Minibinder design against a DUF4333 domain-containing protein

A phenylalanine at the end of a helix, with glycines close by on either side, is the most distinctive residue of this site on a DUF4333 domain-containing protein from Micrococcaceae. All structures and binding effects described here are computed, and none is measured.

Target sequence: MQAPITSTILAVAIAAAGGSYVLEDGINKAHLHNLTADVENCRLELTADFGFTGGHRTQAQASAEVAACKVSSGTLLTVRVAPGGYDYSITGTSVDLPGYTATMDTAAGGGIVIAPPAA

Starting binder, 94 residues: SEREERRRQLEITLDFLELALKQAGGFPIDVFRKLKKNALKLKDDDDDDDTRKIIRKFRIKMAKKILKLFEKKGDKYDQQIKLLKRFIKKLKAS

Modelled complex:
């Protein structure tokens, strides 16, 4: 923690490398939980759809399926189908998390990777 | 090839069950992963009609178990319940 202590506990929290992260981090964690769940739920549906179509889909098919996924208010999901049609990635954004993305990529093992806003 | 496509389809439907089970809880995920590996090996070793029926029955049984786990949790998991019911219906029709 290199930021100076100027006046208040809030100012110290903002000035630290985590800023006012006590409040904002908690709010962001709740929103990130919702965004992560939206990506996971949609992946569950796509995995079923891929499974019943020989394990592959076109970009248009996958896009239509993702558009039908039920998500939290303010969430936008997009999908990119890799060449061959077997692997795909789902990227989620939320109006509540400006600049954040949550990405799941089947070719990378399917874990969700959170990317914060660019500096 | 048709054999490779059927194997990939099997693997993806088993992955669906694994993902669903991870959300539902209540059944040891490590046990399911072993069963998934064994089902894929059985298909690789002996890809005939009897083997396909055994694996189909296994997937239906697991899907029904996971469905019951979600139903215990209530309306919060309505999406997952509908998806599992659709999955079971398609397996029975296949």
């Amino acid at each position: 923690m290199q930021a100076p202590i100027t006046s208040t506990i809030l100012a110290v929290a903002i000035a630290a490398a985590g800023g006012s992260y006590v409040l904002e981090d908690g709010i962001n964690k709740a929103h990130l939980h919702n965004l992560t769940a939206d990506v996971e739920n949609c992946r569950l549906e796509l995995t079923a759809d891929f499974g019943f179509t020989g394990g592959h889909r076109t970009q248009a098919q996958a896009s239509a399926e993702v558009a039908a996924c039920k998500v939290s208010s303010g969430t936008l999901l997009t999908v990119r189908v890799a060449p061959g049609g077997y692997d795909y990635s789902i990227t989620g954004t939320s109006v509540d998390l400006p600049g954040y993305t949550a990405t799941m990529d089947t070719a990378a093992g399917g874990g969700i990777v959170i990317a914060p806003p660019a500096a | 090839s048709e054999r490779e496509e059927r194997r990939r389809q099997l693997e993806i439907t088993l992955d669906f069950l694994e993902l669903a089970l991870k959300q539902a809880g209540g059944f040891p995920i490590d046990v399911f992963r072993k069963l998934k590996k064994n089902a894929l090996k059985l298909k690789d070793d002996d890809d005939d009609d009897d083997t396909r029926k055994i694996i189909r029955k296994f997937r239906i049984k697991m899907a029904k178990k996971i469905l019951k786990l979600f139903e215990k949790k209530g309306d919060k998991y309505d999406q997952q319940i509908k998806l599992l019911k659709r999955f079971i219906k398609k397996l029975k029709a296949s």

Each trial makes changes to the reference, meaning the best binder so far.

Trial 1. D15Q and Q23H alter binder helix 1, and F87I alters helix 4. The starting design has no reliable placement on the target, so the old residues have no assignable contacts. The variant is predicted to bind worse. It also lacks a reliable placement, leaving no contacts to explain the result, and the start remains the reference.

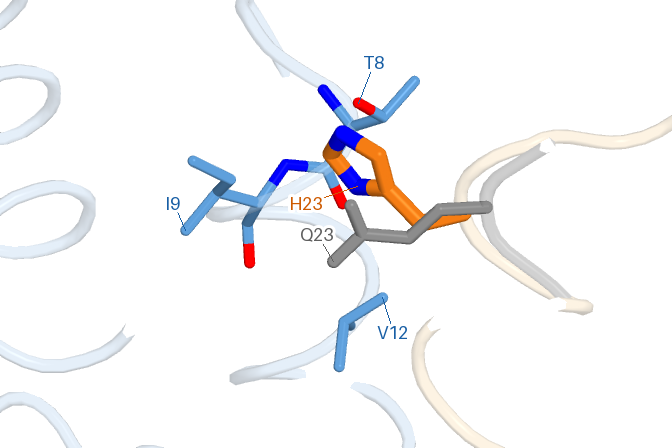
Q23H near target Thr8, Ile9 and Val12, with the old binder overlaid on the new pose (old side chain gray, new orange, target residues blue). Throughout, dashed lines are the polar contacts of just the one model drawn; only those that persist from model to model count as bonds in the text.

Trial 2. Q9G removes a helix 1 side chain that has no defined partner. Predicted binding is far stronger, and this becomes the reference. The binder now settles with helices 1 and 4 against the target, and its Gly9 just brushes target Gly51. The long glutamine probably obstructed a close approach to the target's backbone.

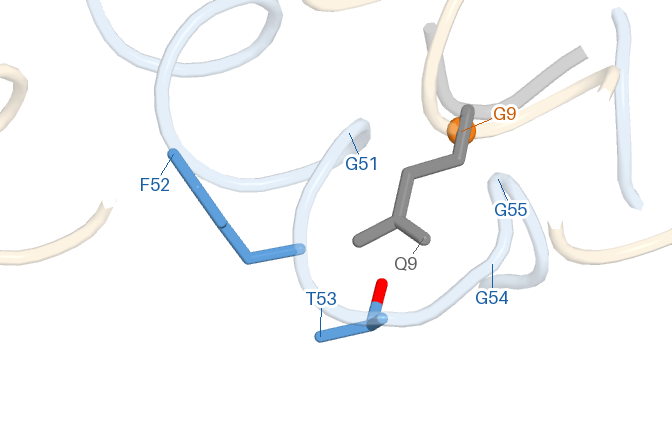
Q9G beside target Gly51, Phe52, Thr53, Gly54 and Gly55.

Trial 3. L19H replaces a helix 1 leucine lying against target Arg43 and Thr47, while L83I replaces a helix 4 leucine resting on target Leu44, Glu45 and Ala48. The pair ranks far lower and is dropped. No dependable binding position remains. Histidine is more polar and isoleucine branches closer to the backbone, so either could spoil the fit against the target helix.

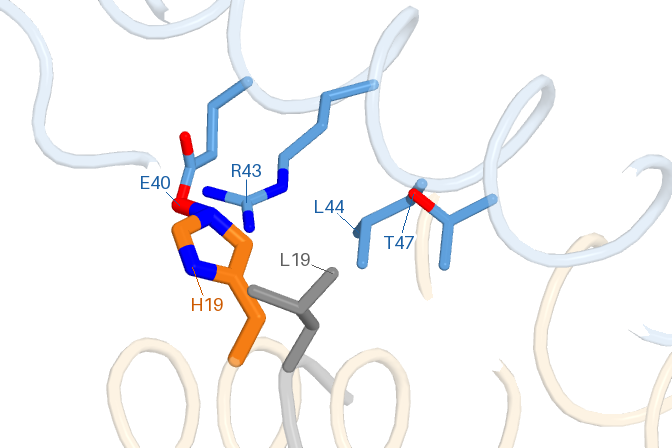
L19H beside target Glu40, Arg43, Leu44 and Thr47.

Trial 4. E5D shortens a helix 1 residue that grazes target Gly54, His56 and Tyr86. In helix 4, R86L and K90L replace two salt-bridge partners of target Asp49, with the lysine also lying on target Phe52. The set is predicted to destabilize the complex greatly and is discarded. The binder's placement becomes uncertain, plausibly because leucines cannot pair with the aspartate's negative charge.

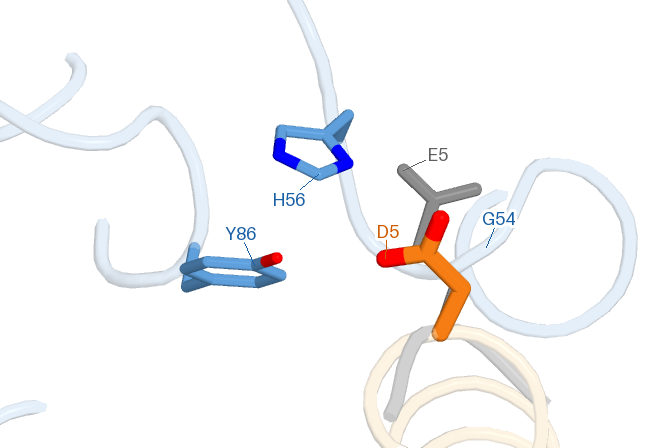
E5D overlaid on the earlier pose, near target Gly54, His56 and Tyr86.

Trial 5. R8M changes the helix 1 arginine resting on target Tyr86. F87I and L91N change two helix 4 residues that cover target Phe52, the first also meeting target Ala48. This variant is predicted to bind far more weakly, so the reference stays. It finds no settled position. A smaller side chain and a polar one likely cover the target's ring poorly, though the arginine may matter too.

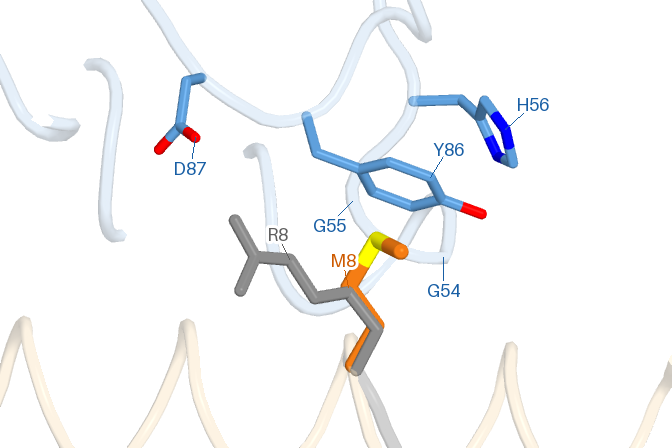
R8M overlaid on the earlier pose, near target Gly54, Gly55, His56, Tyr86 and Asp87.

Trial 6. A20M enlarges a helix 1 residue in faint contact with target Leu44, and K90V replaces the lysine that meets target Asp49 and Phe52. Predicted binding is much weaker, and neither change is kept. The model no longer places the binder with confidence. Valine lacks lysine's charge and reach, while methionine may crowd the interface.

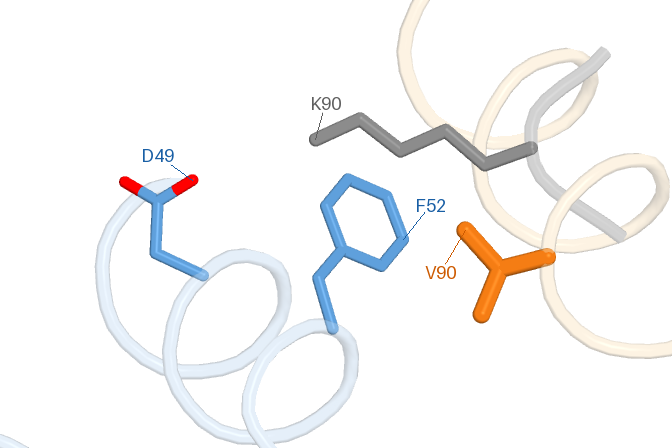
K90V beside target Asp49 and Phe52.

Trial 7. G9M adds a side chain next to target Gly51, and F16P replaces the helix 1 ring lying across target Leu44, Thr47 and Ala48. The design ranks far lower and is set aside. It has no reliable pose. Proline removes a broad nonpolar surface and tends to break helices, and methionine may restore the crowding suspected for glutamine.

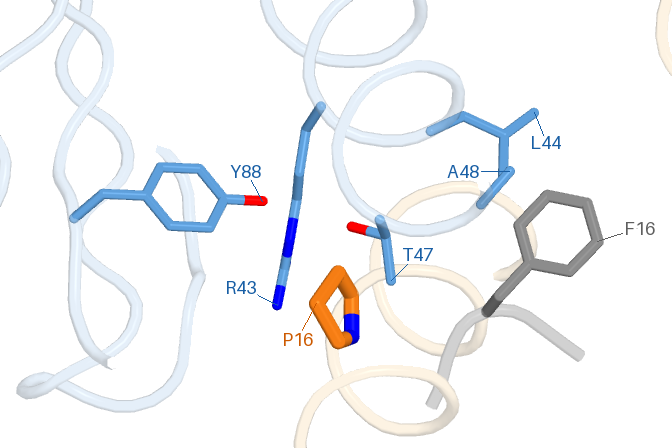
F16P overlaid on the earlier pose, near target Arg43, Leu44, Thr47, Ala48 and Tyr88.

Trial 8. E5D again shortens the glutamate near target Gly54, His56 and Tyr86, this time alongside T13Q, at a helix 1 threonine resting on target Gly51 and Phe52. The variant is predicted to bind better and becomes the reference. Binder Asp5 keeps the same faint contacts, while Gln13 retains the packing and adds a hydrogen bond to the backbone of target Gly51. Elsewhere, binder Gln79 meets target Lys70, and binder Gln80 hydrogen-bonds to target Asn41. The longer reach of Gln13 is a plausible cause, although T13Q is not tested alone.

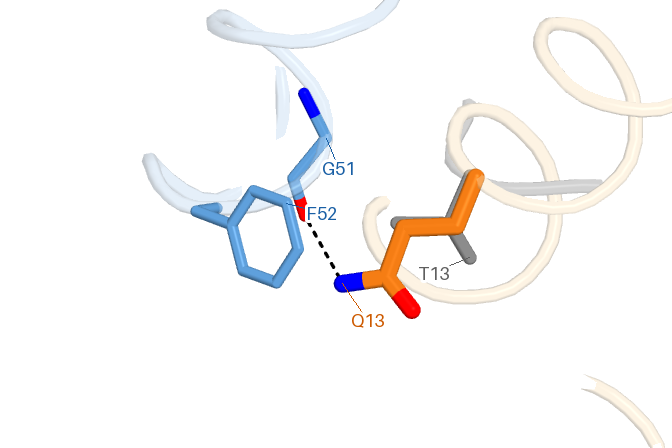
T13Q beside target Gly51 and Phe52.

Trial 9. D5K reverses the charge of the residue skimming target Gly54, His56 and Tyr86. It is predicted to bind more weakly, so the aspartate stays. The lysine brushes only target Gly54. Such light contacts explain little, but a positive charge may be less favorable near the start of the binder helix and its arginines.

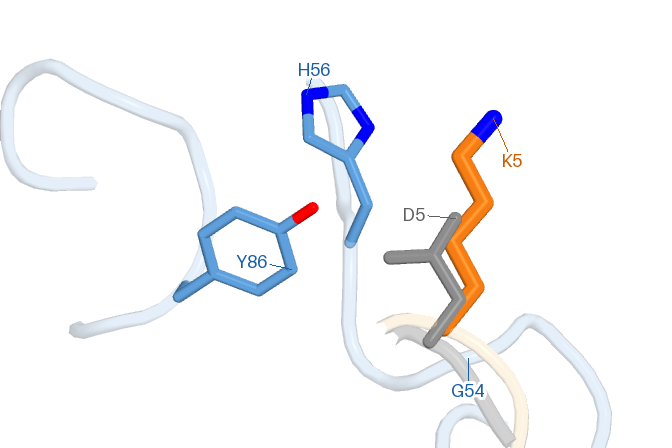
D5K beside target Gly54, His56 and Tyr86.

Trial 10. K73R alters a helix 3 residue with no lasting target contact. In helix 4, Q80N shortens the hydrogen-bond partner of target Asn41, and R86Q replaces an arginine now paired with both Glu45 and Asp49 of the target. Together they rank far lower and are not adopted. Binder Arg73 and Gln86 make no sustained target contact, Asn80 only grazes target Leu44, and binder Phe87 leaves target Ala48. Losing these polar links probably loosens helix 4.

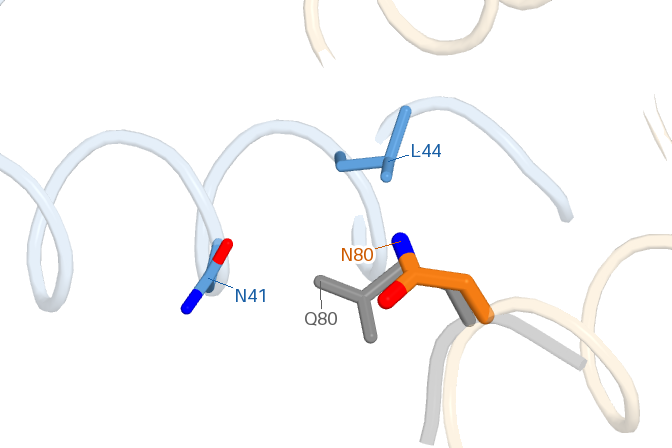
Q80N beside target Asn41 and Leu44.

Trial 11. Y77F removes the hydroxyl from a binder loop residue with no regular partner on the target. Predicted binding is essentially unchanged, and the reference keeps its tyrosine. The phenylalanine also stays out of the interface, which likely explains why the hydroxyl makes little difference.

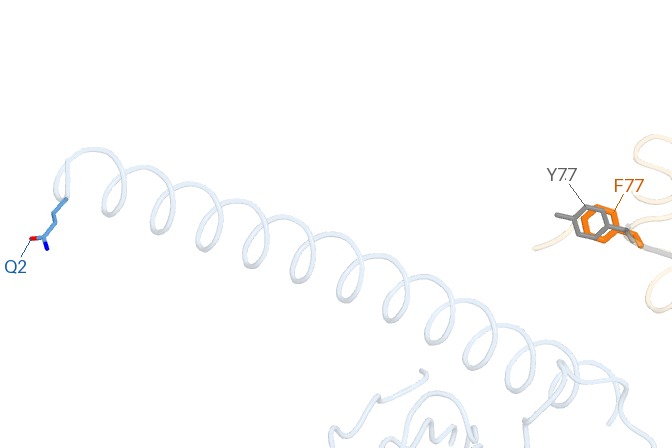
Y77F shown with target Gln2.

Trial 12. D5E restores the glutamate where aspartate grazes target Gly54, His56 and Tyr86, and G9N adds an amide beside target Gly51. L35Q alters a helix 2 residue with no sustained target contact. The combination is predicted to bind more tightly and becomes the reference. Binder Asn9 lies against target Gly51 and Phe52 and hydrogen-bonds to the backbone of target Thr53 and Gly54. Binder Glu5 now rests on that same Gly54, binder Arg8 gains a hydrogen bond to its backbone, and Gln35 stays out of contact. Asparagine seems short enough to fit and polar enough to engage the loop, though the three changes are not separated.

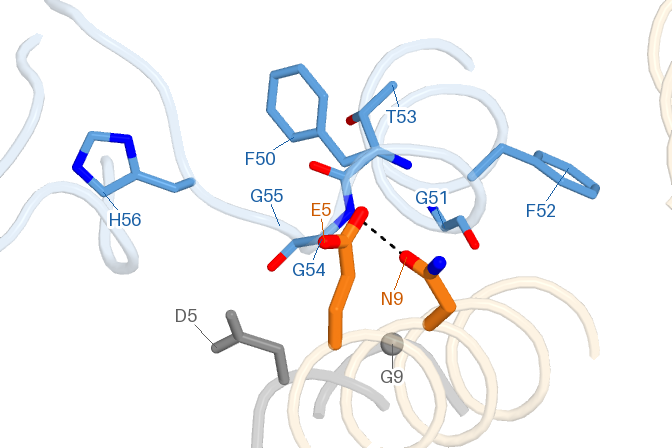
G9N and D5E beside target residues Phe50 through His56.

Trial 13. R8I replaces the arginine that contacts target Gly54 and Tyr86. A20Y enlarges the alanine near target Leu44, and Q23K adds charge at a residue skimming target Glu40, Asn41 and Leu44. These helix 1 changes are predicted to destabilize the complex severely and are dropped. No convincing pose remains. Isoleucine cannot supply arginine's hydrogen bond, and tyrosine may be too bulky.

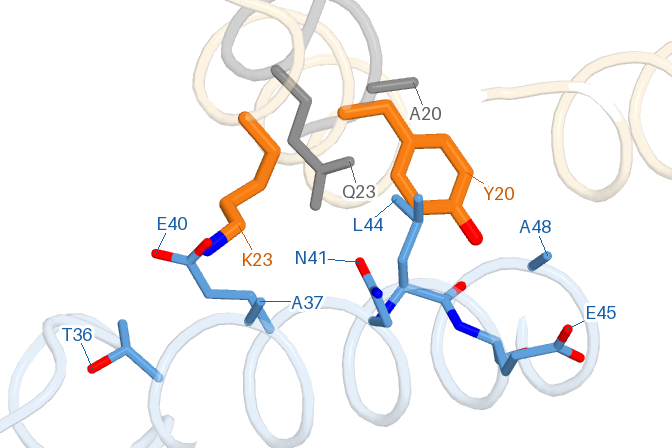
A20Y and Q23K overlaid on the earlier pose, near target Glu40, Asn41, Leu44 and Glu45.

Trial 14. R8L changes the same arginine, on target Gly54 and Tyr86, while F87V shrinks the residue covering target Ala48 and Phe52. The variant is predicted to bind worse, and the reference stands. Binder Leu8 keeps only target Tyr86, and binder Val87 only target Phe52. The binder's Glu5 and Asn9 also lose their packing. The missing hydrogen bond and the smaller nonpolar surface may both contribute.

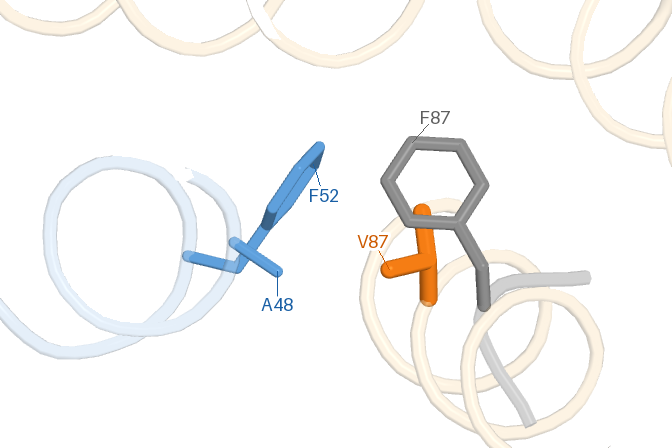
F87V beside target Ala48 and Phe52.

Trial 15. N9L replaces the asparagine that touches target Gly51 and Phe52 and bonds to the following loop. R86M replaces the arginine paired with target Glu45 and Asp49. Predicted binding is far weaker, so both are discarded. Binder Leu9 lies on target Gly51 and Gly54 without hydrogen bonds, and Met86 rests on target Phe52 without salt bridges. Helix 1 also rearranges its contacts: Glu5 and Arg8 leave target Gly54, Arg8 pairs with target Asp87, and Ile12 trades target Thr47 for Gly55. The new contacts apparently cannot make up for the lost polar ones.

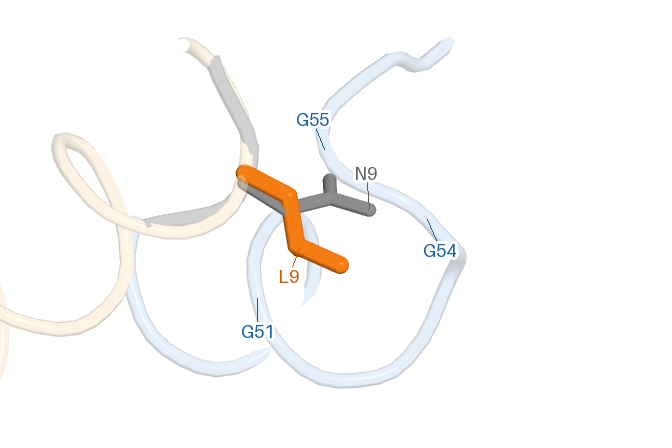
N9L beside target Gly51, Gly54 and Gly55, with the old binder overlaid on the new pose.

Trial 16. F16S removes the ring spanning target Leu44, Thr47 and Ala48, and A20N puts an amide next to target Leu44. The pair ranks far lower and is not kept. The binder's position is again unresolved. Two small polar residues probably make poor cover for this largely nonpolar patch.

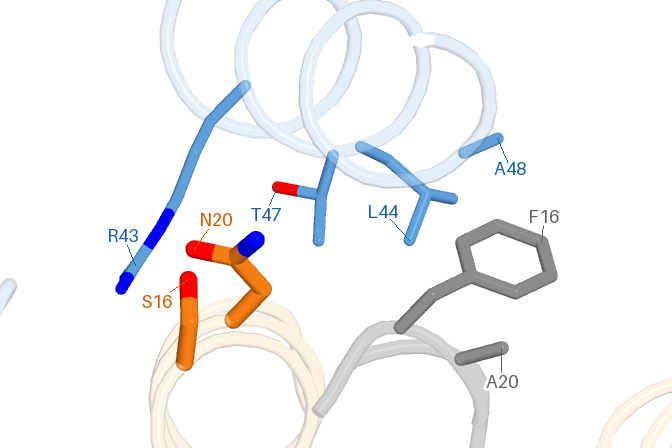
F16S and A20N overlaid on the earlier pose, near target Arg43, Leu44, Thr47 and Ala48.

The best design overall comes from trial 12 and differs from the start by Q9N, T13Q and L35Q. It has a confidently modelled interface and is predicted to bind far better than the start.

Final binder: SEREERRRNLEIQLDFLELALKQAGGFPIDVFRKQKKNALKLKDDDDDDDTRKIIRKFRIKMAKKILKLFEKKGDKYDQQIKLLKRFIKKLKAS

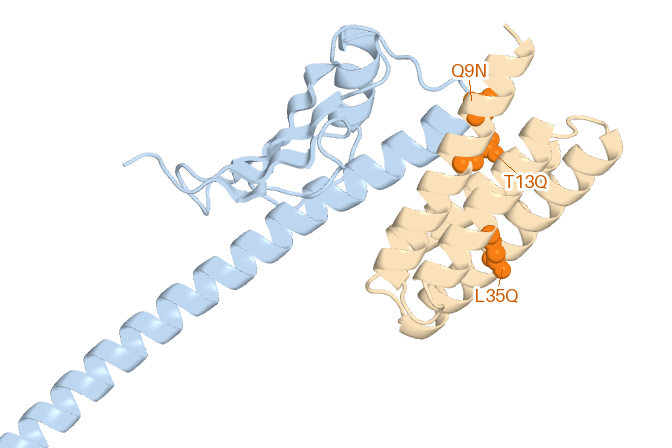
The final complex, with the target pale blue, the binder pale orange and side chains that differ from the start as orange spheres.

The predictions favor a binder that lays nonpolar side chains along the target helix. Binder Ile12, Phe16, Leu19 and Leu83 cover the stretch from target Arg43 to Gly51, while binder Phe87 and Leu91 cover target Phe52. Where that helix ends, the favored binder residues hydrogen-bond to the target's backbone: Gln13 to Gly51, Asn9 to Thr53 and Gly54, and Arg8 to Gly54. Along the other edge, the models favor long, positive side chains at binder positions 86 and 90 for target Glu45 and Asp49, and Gln80 for target Asn41.

They disfavor glutamine at binder position 9 and lysine at position 5. On weaker evidence, since these changes come only in combinations, they also argue against nonpolar side chains at binder positions 8 and 9, enlarging Ala20, shrinking Phe16 or Phe87, and neutralizing Arg86 or Lys90.